The target is a bacterial DUF4160 domain-containing protein.

Target sequence: MPKISEFFGIRIFMYWNDHNPPHFHAEYNDLKALISIQDGVVIEGMLPNRQLKLVLAWCEIHKSELMENWLIAEQHGEIHKIKPLQ

Starting antibody Fv, numbered sequentially along each chain: VH: EVQLVQSGAEVKKPGESLKISCKGSGYTFTNYLIGWVRQMPGKGLEWMGDINLKELKTTYSEKFKVQVTISADKSISTAYLQWSSLKASDTAMYYCARRDLSRKSPVLLAMDYWGQGTLVTVSS VL: DIVMTQTPLSLSVTPGQPASISCRSSQSLEFYNGVNLLHWYLQKPGQSPQLLIYKASNRLSGVPDRFSGSGSGTDFTLKISRVEAEDVGVYYCSQIRHLPITFGQGTKVEIK

Predicted complex (target, then binder):
Amino acid sequence: MPKISEFFGIRIFMYWNDHNPPHFHAEYNDLKALISIQDGVVIEGMLPNRQLKLVLAWCEIHKSELMENWLIAEQHGEIHKIKPLQ
Amino acid sequence: EVQLVQSGAEVKKPGESLKISCKGSGYTFTNYLIGWVRQMPGKGLEWMGDINLKELKTTYSEKFKVQVTISADKSISTAYLQWSSLKASDTAMYYCARRDLSRKSPVLLAMDYWGQGTLVTVSS
Amino acid sequence: DIVMTQTPLSLSVTPGQPASISCRSSQSLEFYNGVNLLHWYLQKPGQSPQLLIYKASNRLSGVPDRFSGSGSGTDFTLKISRVEAEDVGVYYCSQIRHLPITFGQGTKVEIK
Repeated sequence: MPKISEFFGIRIFMYWNDHNPPHFHAEYNDLKALISIQDGVVIEGMLPNRQLKLVLAWCEIHKSELMENWLIAEQHGEIHKIKPLQ
Repeated sequence: EVQLVQSGAEVKKPGESLKISCKGSGYTFTNYLIGWVRQMPGKGLEWMGDINLKELKTTYSEKFKVQVTISADKSISTAYLQWSSLKASDTAMYYCARRDLSRKSPVLLAMDYWGQGTLVTVSS
Repeated sequence: DIVMTQTPLSLSVTPGQPASISCRSSQSLEFYNGVNLLHWYLQKPGQSPQLLIYKASNRLSGVPDRFSGSGSGTDFTLKISRVEAEDVGVYYCSQIRHLPITFGQGTKVEIK
């Protein structure tokens, strides 16, 4: 499972051959959510409010990198790690 | 000084096998895809497939999926294109090209460096 | 598959005169934030293809500024402001928005 970032106990993953729209997976403890990269919203699942705010802020900061990772993943390239939220 | 150096021209008969090579140098080979492109005599360019050199995962154009095998040997920075049984219709120039996976590269996923080509002639 | 259609397929140009090549795709090549995943290659006689323009409008380092690319969505243009003898060859547009990667038919540029 390719982890592309981790911060404040939140783990971020992106996979090859995943479905549209462009998204990433966020996990915190036992909770999991799919986050739309372009819209910055939860598509599926949930996170606690604090962790969701951190994820959405990180998403906005790195949106272009996340979209580039998505394109690479669609073409079976190596998905790159992205700098954690600090 | 990125270079892709391909193996030499081949003259073959129908039914023979063939494996041609593309050796990369001047960059970290495993950070890129190597794609193969066919150019039939007097014709345009056709993408055949790519290989991801870190995971050795191959993606094929549907047209070429059962006709060729794409592979690589990371230890010698070399990608391969091979046929188990050549046909006269396989007569063409074959290029390898590097596809840049770096997010820092302005040319993301473009074929930024090409090999010199390998002419394959299949005739009776 | 995304079909790439180039016009004209052949172009004969007096040295110093402009040239223009059209490339049309059957689907939008727009990716994100206005980026179009359309590239232009030149194959000079007897040589391998070489990248000229990436992402529709960006010249690769070392490409003369007489080359310019424009367009978005499904319609793209490569222009050469003043054609020189070294510009002879076949020009291809290519899309990488979706697999399979596809190329236009090519436009052969000659000096008359």

All structures and binding effects here are computed predictions, not measurements.

Trial 1 is VH R103→I / VL F31→H. R103 rests against target H80, and F31 against target M67 and L71. Predicted binding is about unchanged, so the starting design remains the parent sequence. Both new residues keep these contacts. I103 adds target E68 and a backbone hydrogen bond to H80, and H31 bonds to the M67 backbone, without evident benefit.

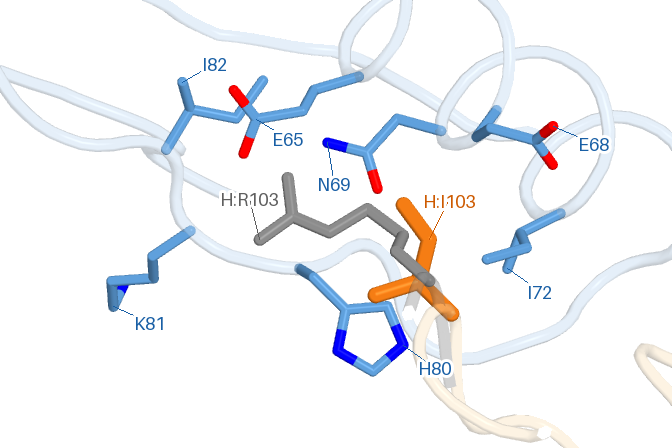
VH R103→I near target E68 and H80, with the old side chain gray, the new one orange and target residues blue. Throughout, dashed lines are the polar contacts of just the one model drawn; the text counts only contacts that most of the models share.

Trial 2, VL F31→V / Y32→F, changes both rings over target M67; Y32 also touches target Q38, K63 and S64. The variant is a poorer predicted binder and has no reliable pose. Losing bulk at 31 or the hydroxyl at 32 could be responsible.

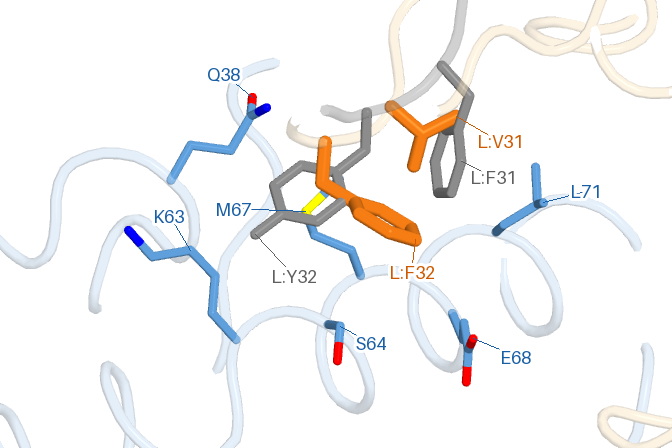
VL F31→V / Y32→F near target S64, M67 and L71.

Trial 3 is VH K54→P / R103→P. K54 forms a salt bridge with target E78, and R103 lies on target H80. The prediction comes out about level. The prolines touch the same partners, suggesting that neither positive charge is essential.

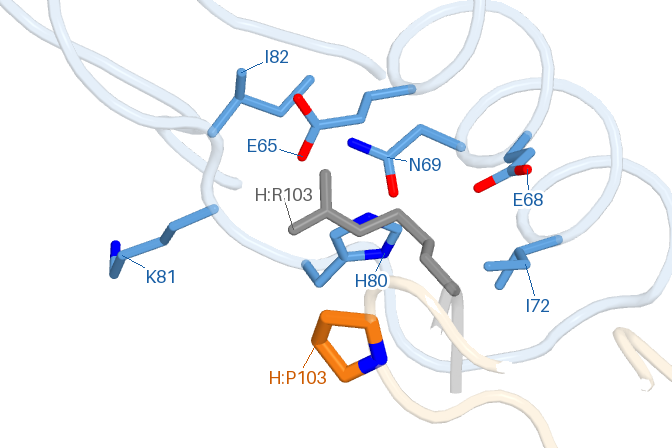
VH R103→P near target E68 and H80.

Trial 4 combines VH K57→L with VL F31→L / Y32→H. K57 contacts target W16 and H76, while the VL pair covers the area around target M67. The calculation disfavors the set, and the complex is too uncertain to show which substitution matters.

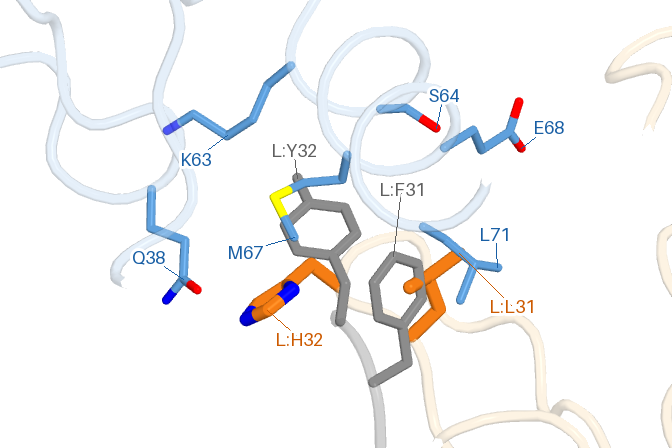
VL F31→L / Y32→H near target S64, M67 and L71.

Trial 5, VH R103→H / VL F31→E, revisits the contacts with target H80, M67 and L71. It comes out ahead in the prediction and becomes the parent sequence. H103 stays on H80, and E31 keeps only L71. Neighboring VL Y32 shifts from target K63 and S64 to P22, W70 and L71. That more hydrophobic setting may suit its ring, though neither substitution can be credited alone.

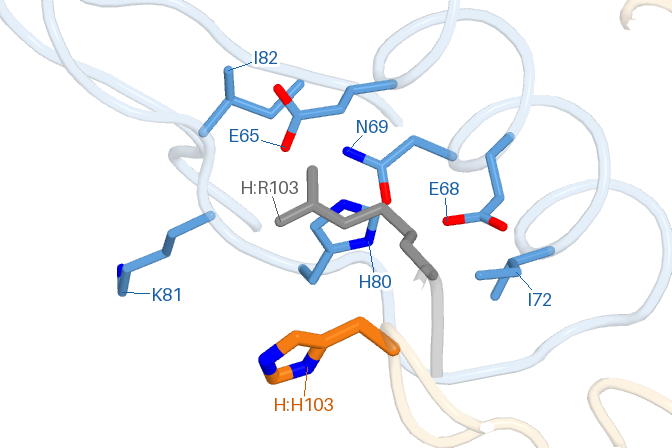
VH R103→H near target E68, N69 and H80.

Trial 6 is VH D100→N / L101→Y / M111→L. Of these, only L101 steadily touches the target, at G77. Predicted binding is stronger, and all three are carried forward. Y101 spans target G77, E78 and H80, with a backbone hydrogen bond to H80, while VH H103 gains hydrogen bonds to target E68 and N69. Glycine leaves room for a broad ring, which may explain the gain, but the other substitutions could also reshape the loop.

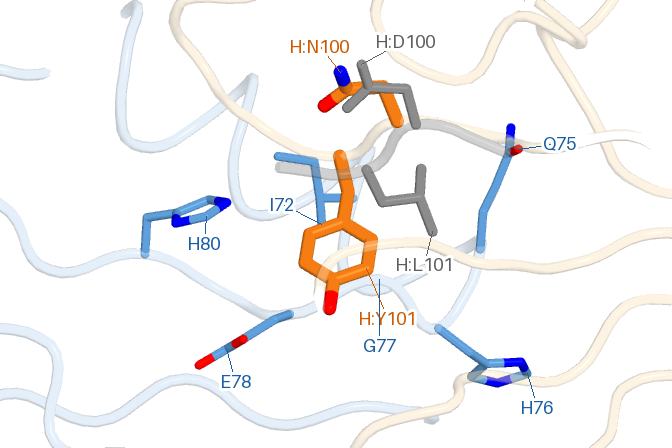
VH D100→N / L101→Y near target G77, E78 and H80.

Trial 7 is VH S102→N / VL Y32→V. S102 grazes target H80; Y32 now contacts target P22, M67, W70 and L71 and hydrogen-bonds to E74. The predicted effect is negative. V32 reaches only target Q38 and M67, N102 has no lasting contact, and VH H103 loses its bonds to target E68 and N69. Valine probably cannot replace tyrosine's reach and hydroxyl.

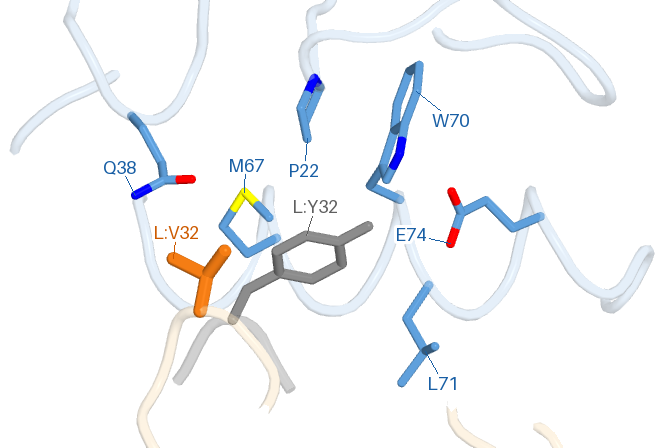
VL Y32→V near target M67, W70 and E74.

Trial 8, VH T59→Q / S102→T, alters a hydrogen-bond partner of target H76 and the serine skimming target H80. The calculation shows no clear preference, and the parent sequence stays. Q59 keeps the H76 bond and adds one to the target Q75 backbone, while T102 remains peripheral. The extra bond may only repay the cost of displacing water.

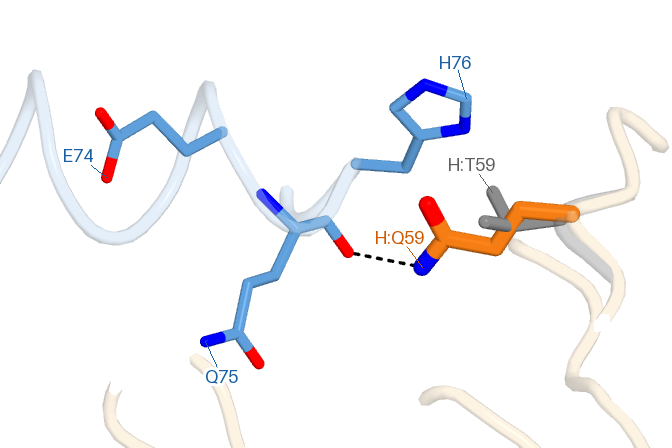
VH T59→Q near target Q75 and H76.

Trial 9 is VH L108→T / VL Y32→D. L108 lies against target E68 and I72, and Y32 against the patch around target W70. Predicted binding is far weaker, with no dependable pose. Both substitutions remove nonpolar surface, and the aspartate may also be repelled by the target helix's glutamates.

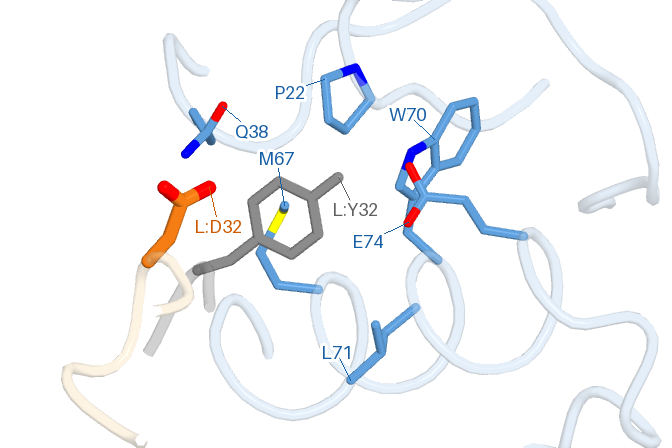
VL Y32→D, overlaid on the parent sequence's pose, near target M67, W70 and E74.

Trial 10 is VL E31→L / N33→E. E31 touches target L71, and N33 hydrogen-bonds to the target S64 backbone. The variant is a better predicted binder and becomes the parent sequence. L31 covers target M67, E68 and L71, whereas E33 makes no steady contact. VH Y101 and L109 pick up target I72 and VH L108 picks up L71, although VH contacts with target W16 are lost. Better nonpolar packing along the helix is a plausible cause; trial 4 included L31 too, so its context likely matters.

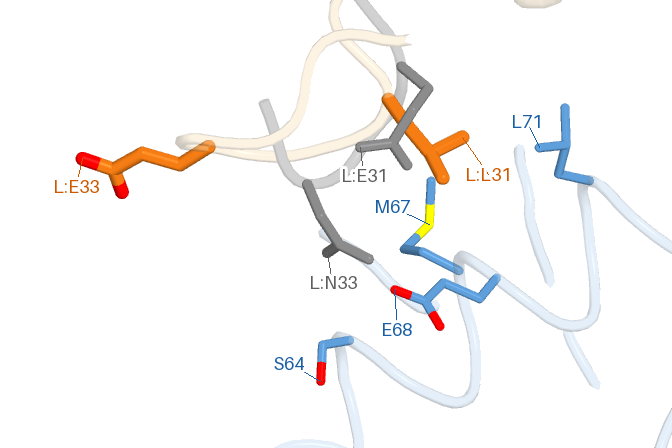
VL E31→L / N33→E near target S64, M67, E68 and L71.

Trial 11 joins VH L33→V / Y101→I with VL I96→L. L33 brushes target Q75 through G77, Y101 covers target I72, G77 and E78, and the I96 backbone bonds to Q75. The variant comes out far behind in the prediction. L96 preserves its bond, but V33 has no steady contact and I101 keeps only G77. Loss of the ring's coverage is a likely contributor.

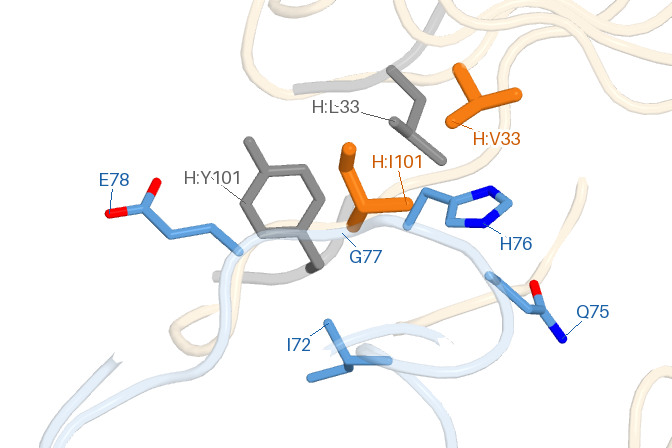
VH L33→V / Y101→I near target I72, G77 and E78.

Trial 12 makes VH E55→R / Y101→L and VL L31→H. E55 sits close to the like-charged target E78, Y101 spans target I72, G77 and E78, and L31 lies on the helix around target M67. The calculation disfavors this combination. R55 contacts target W16 and E78, but L101 misses I72, and H31 gives up target E68 while bonding to the M67 backbone. Reduced packing may outweigh any relief of repulsion.

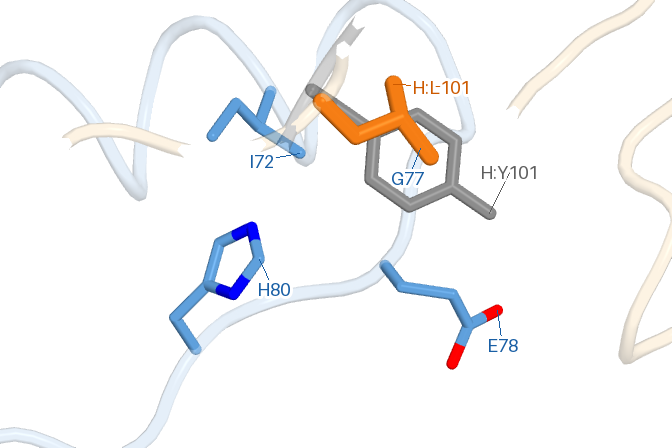
VH Y101→L near target I72, G77 and E78.

Trial 13, VH R99→Y / H103→Y, replaces a hydrogen-bond donor to target Q75 and the ring on target H80. It is a much poorer predicted binder and cannot be placed reliably. Tyrosine may fail to reproduce arginine's bond or fit poorly at 103, but no contacts are available to decide.

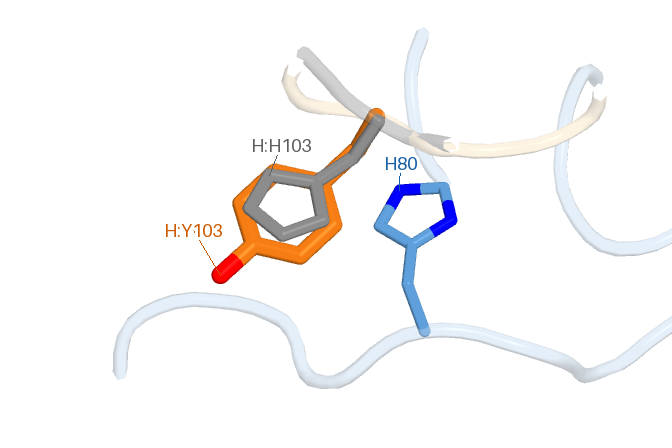
VH H103→Y near target H80.

Trial 14 is VH E55→S / N100→D. E55 still neighbors target E78, and N100, which reverts to its starting identity, has no steady target contact. The predicted effect is positive, and both enter the parent sequence. S55 only grazes E78, and D100 stays off the target. Removing charge repulsion is the simplest explanation, although D100 could act through the loop.

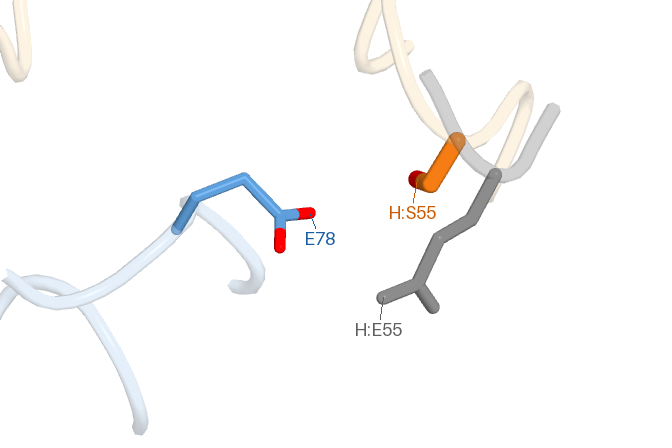
VH E55→S near target E78.

Trial 15 is VH R99→Q / H103→Y. R99 bonds to target Q75, and H103 rests on target H80 with a backbone hydrogen bond. The calculation strongly disfavors the pair. The shorter Q99 scarcely reaches Q75. Y103 stays on H80 and bonds to target E65, but lacks the backbone bond. Either lost bond could account for the drop.

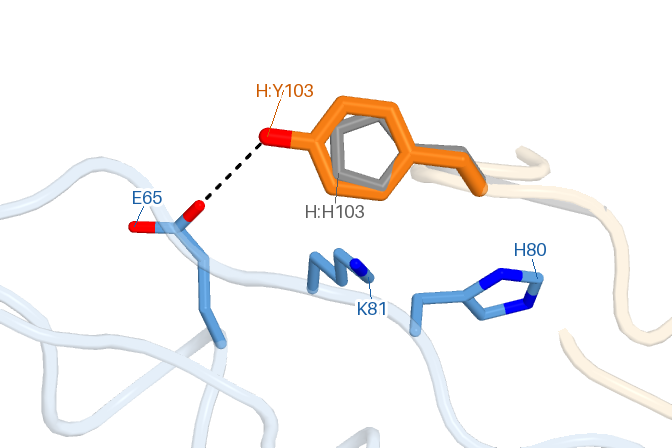
VH H103→Y near target E65 and H80.

Trial 16 is VH Y101→F / L109→V. Y101 covers target I72, G77 and E78, and L109 contacts target L71, I72 and Q75. Predicted binding is much weaker. F101 trades E78 for Q75, while V109 retains only L71 and VH L108 slips off that residue. Shortening 109 probably loosens the hydrophobic center, though the missing hydroxyl may also count.

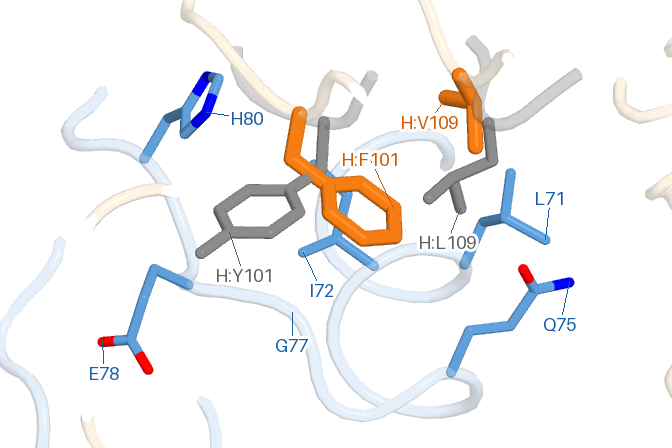
VH Y101→F / L109→V near target L71, I72, Q75 and G77.

Trial 17, VH Y101→R / H103→Y / L109→V, changes residues whose contacts run from target L71 to H80. The predicted effect is strongly negative, and no trustworthy pose emerges. Y103 and V109 each appeared in earlier disfavored variants, but their effects cannot be separated from that of R101.

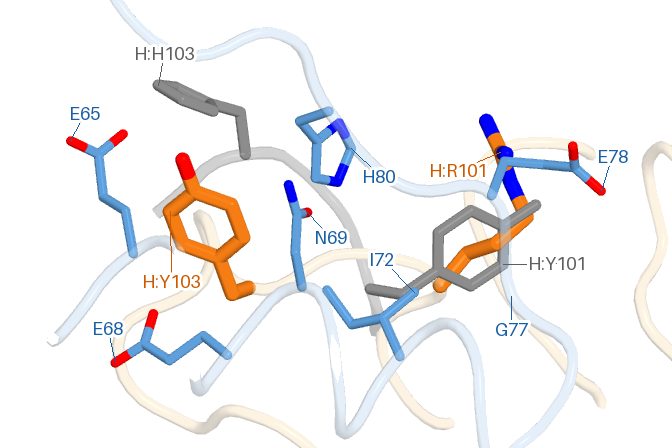
VH Y101→R / H103→Y, overlaid on the parent sequence's pose, near target I72, E78 and H80.

Trial 18 is VH L33→D / VL L31→G. L33 lightly touches target Q75 through G77, and L31 covers target M67, E68 and L71. The variant falls far behind in the prediction, with its placement unresolved. Glycine removes the side chain lying on the helix, and aspartate may bring a poorly accommodated charge to the interface.

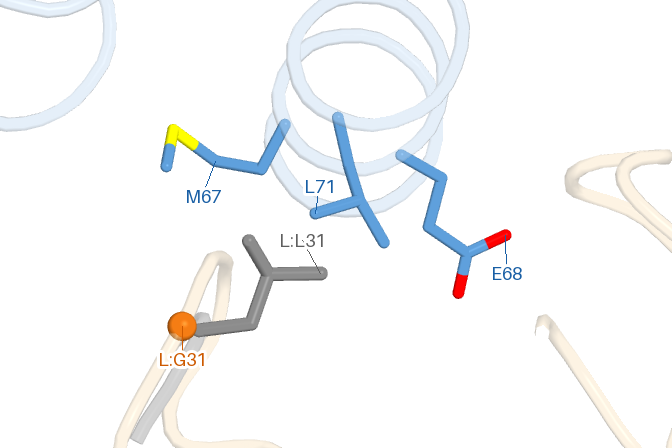
VL L31→G, overlaid on the parent sequence's pose, near target M67, E68 and L71.

The best design is the parent sequence from trial 14, carrying VH E55→S / L101→Y / R103→H / M111→L and VL F31→L / N33→E. It is a far better predicted binder than the start, and its interface is confidently modelled.

Final sequence: VH: EVQLVQSGAEVKKPGESLKISCKGSGYTFTNYLIGWVRQMPGKGLEWMGDINLKSLKTTYSEKFKVQVTISADKSISTAYLQWSSLKASDTAMYYCARRDYSHKSPVLLALDYWGQGTLVTVSS VL: DIVMTQTPLSLSVTPGQPASISCRSSQSLELYEGVNLLHWYLQKPGQSPQLLIYKASNRLSGVPDRFSGSGSGTDFTLKISRVEAEDVGVYYCSQIRHLPITFGQGTKVEIK

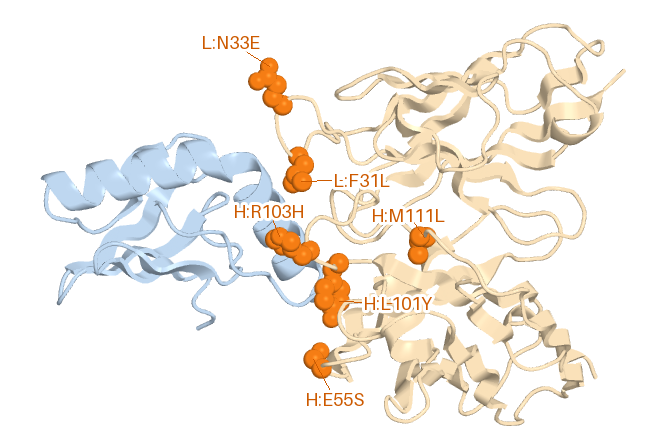
The final complex, with the target pale blue, the binder pale orange and side chains that differ from the start as orange spheres.

The predictions favor nonpolar cover over target M67, L71 and I72, supplied by leucines at VL 31 and 37 and VH 108 and 109. Beside them they favor tyrosine at VL 32, which can both pack and hydrogen-bond. Along the adjoining target loop, they favor VH Y101 across G77 and E78, with VH H103 on H80, although isoleucine and proline are tolerated in place of the original arginine. Target Q75 takes hydrogen bonds from VH R99 and the VL I96 backbone, and a small neutral residue at VH 55 appears to suit nearby target E78.

Because substitutions always come in groups, these preferences are inferences. The calculation disfavors variants that shorten VH L33, L108 or L109, strip the side chain from VL 31, replace VH R99, VH Y101 or VL Y32, or put tyrosine at VH 103. Acidic side chains facing the target's glutamates are probably best avoided, and extra hydrogen bonds do not by themselves ensure stronger predicted binding.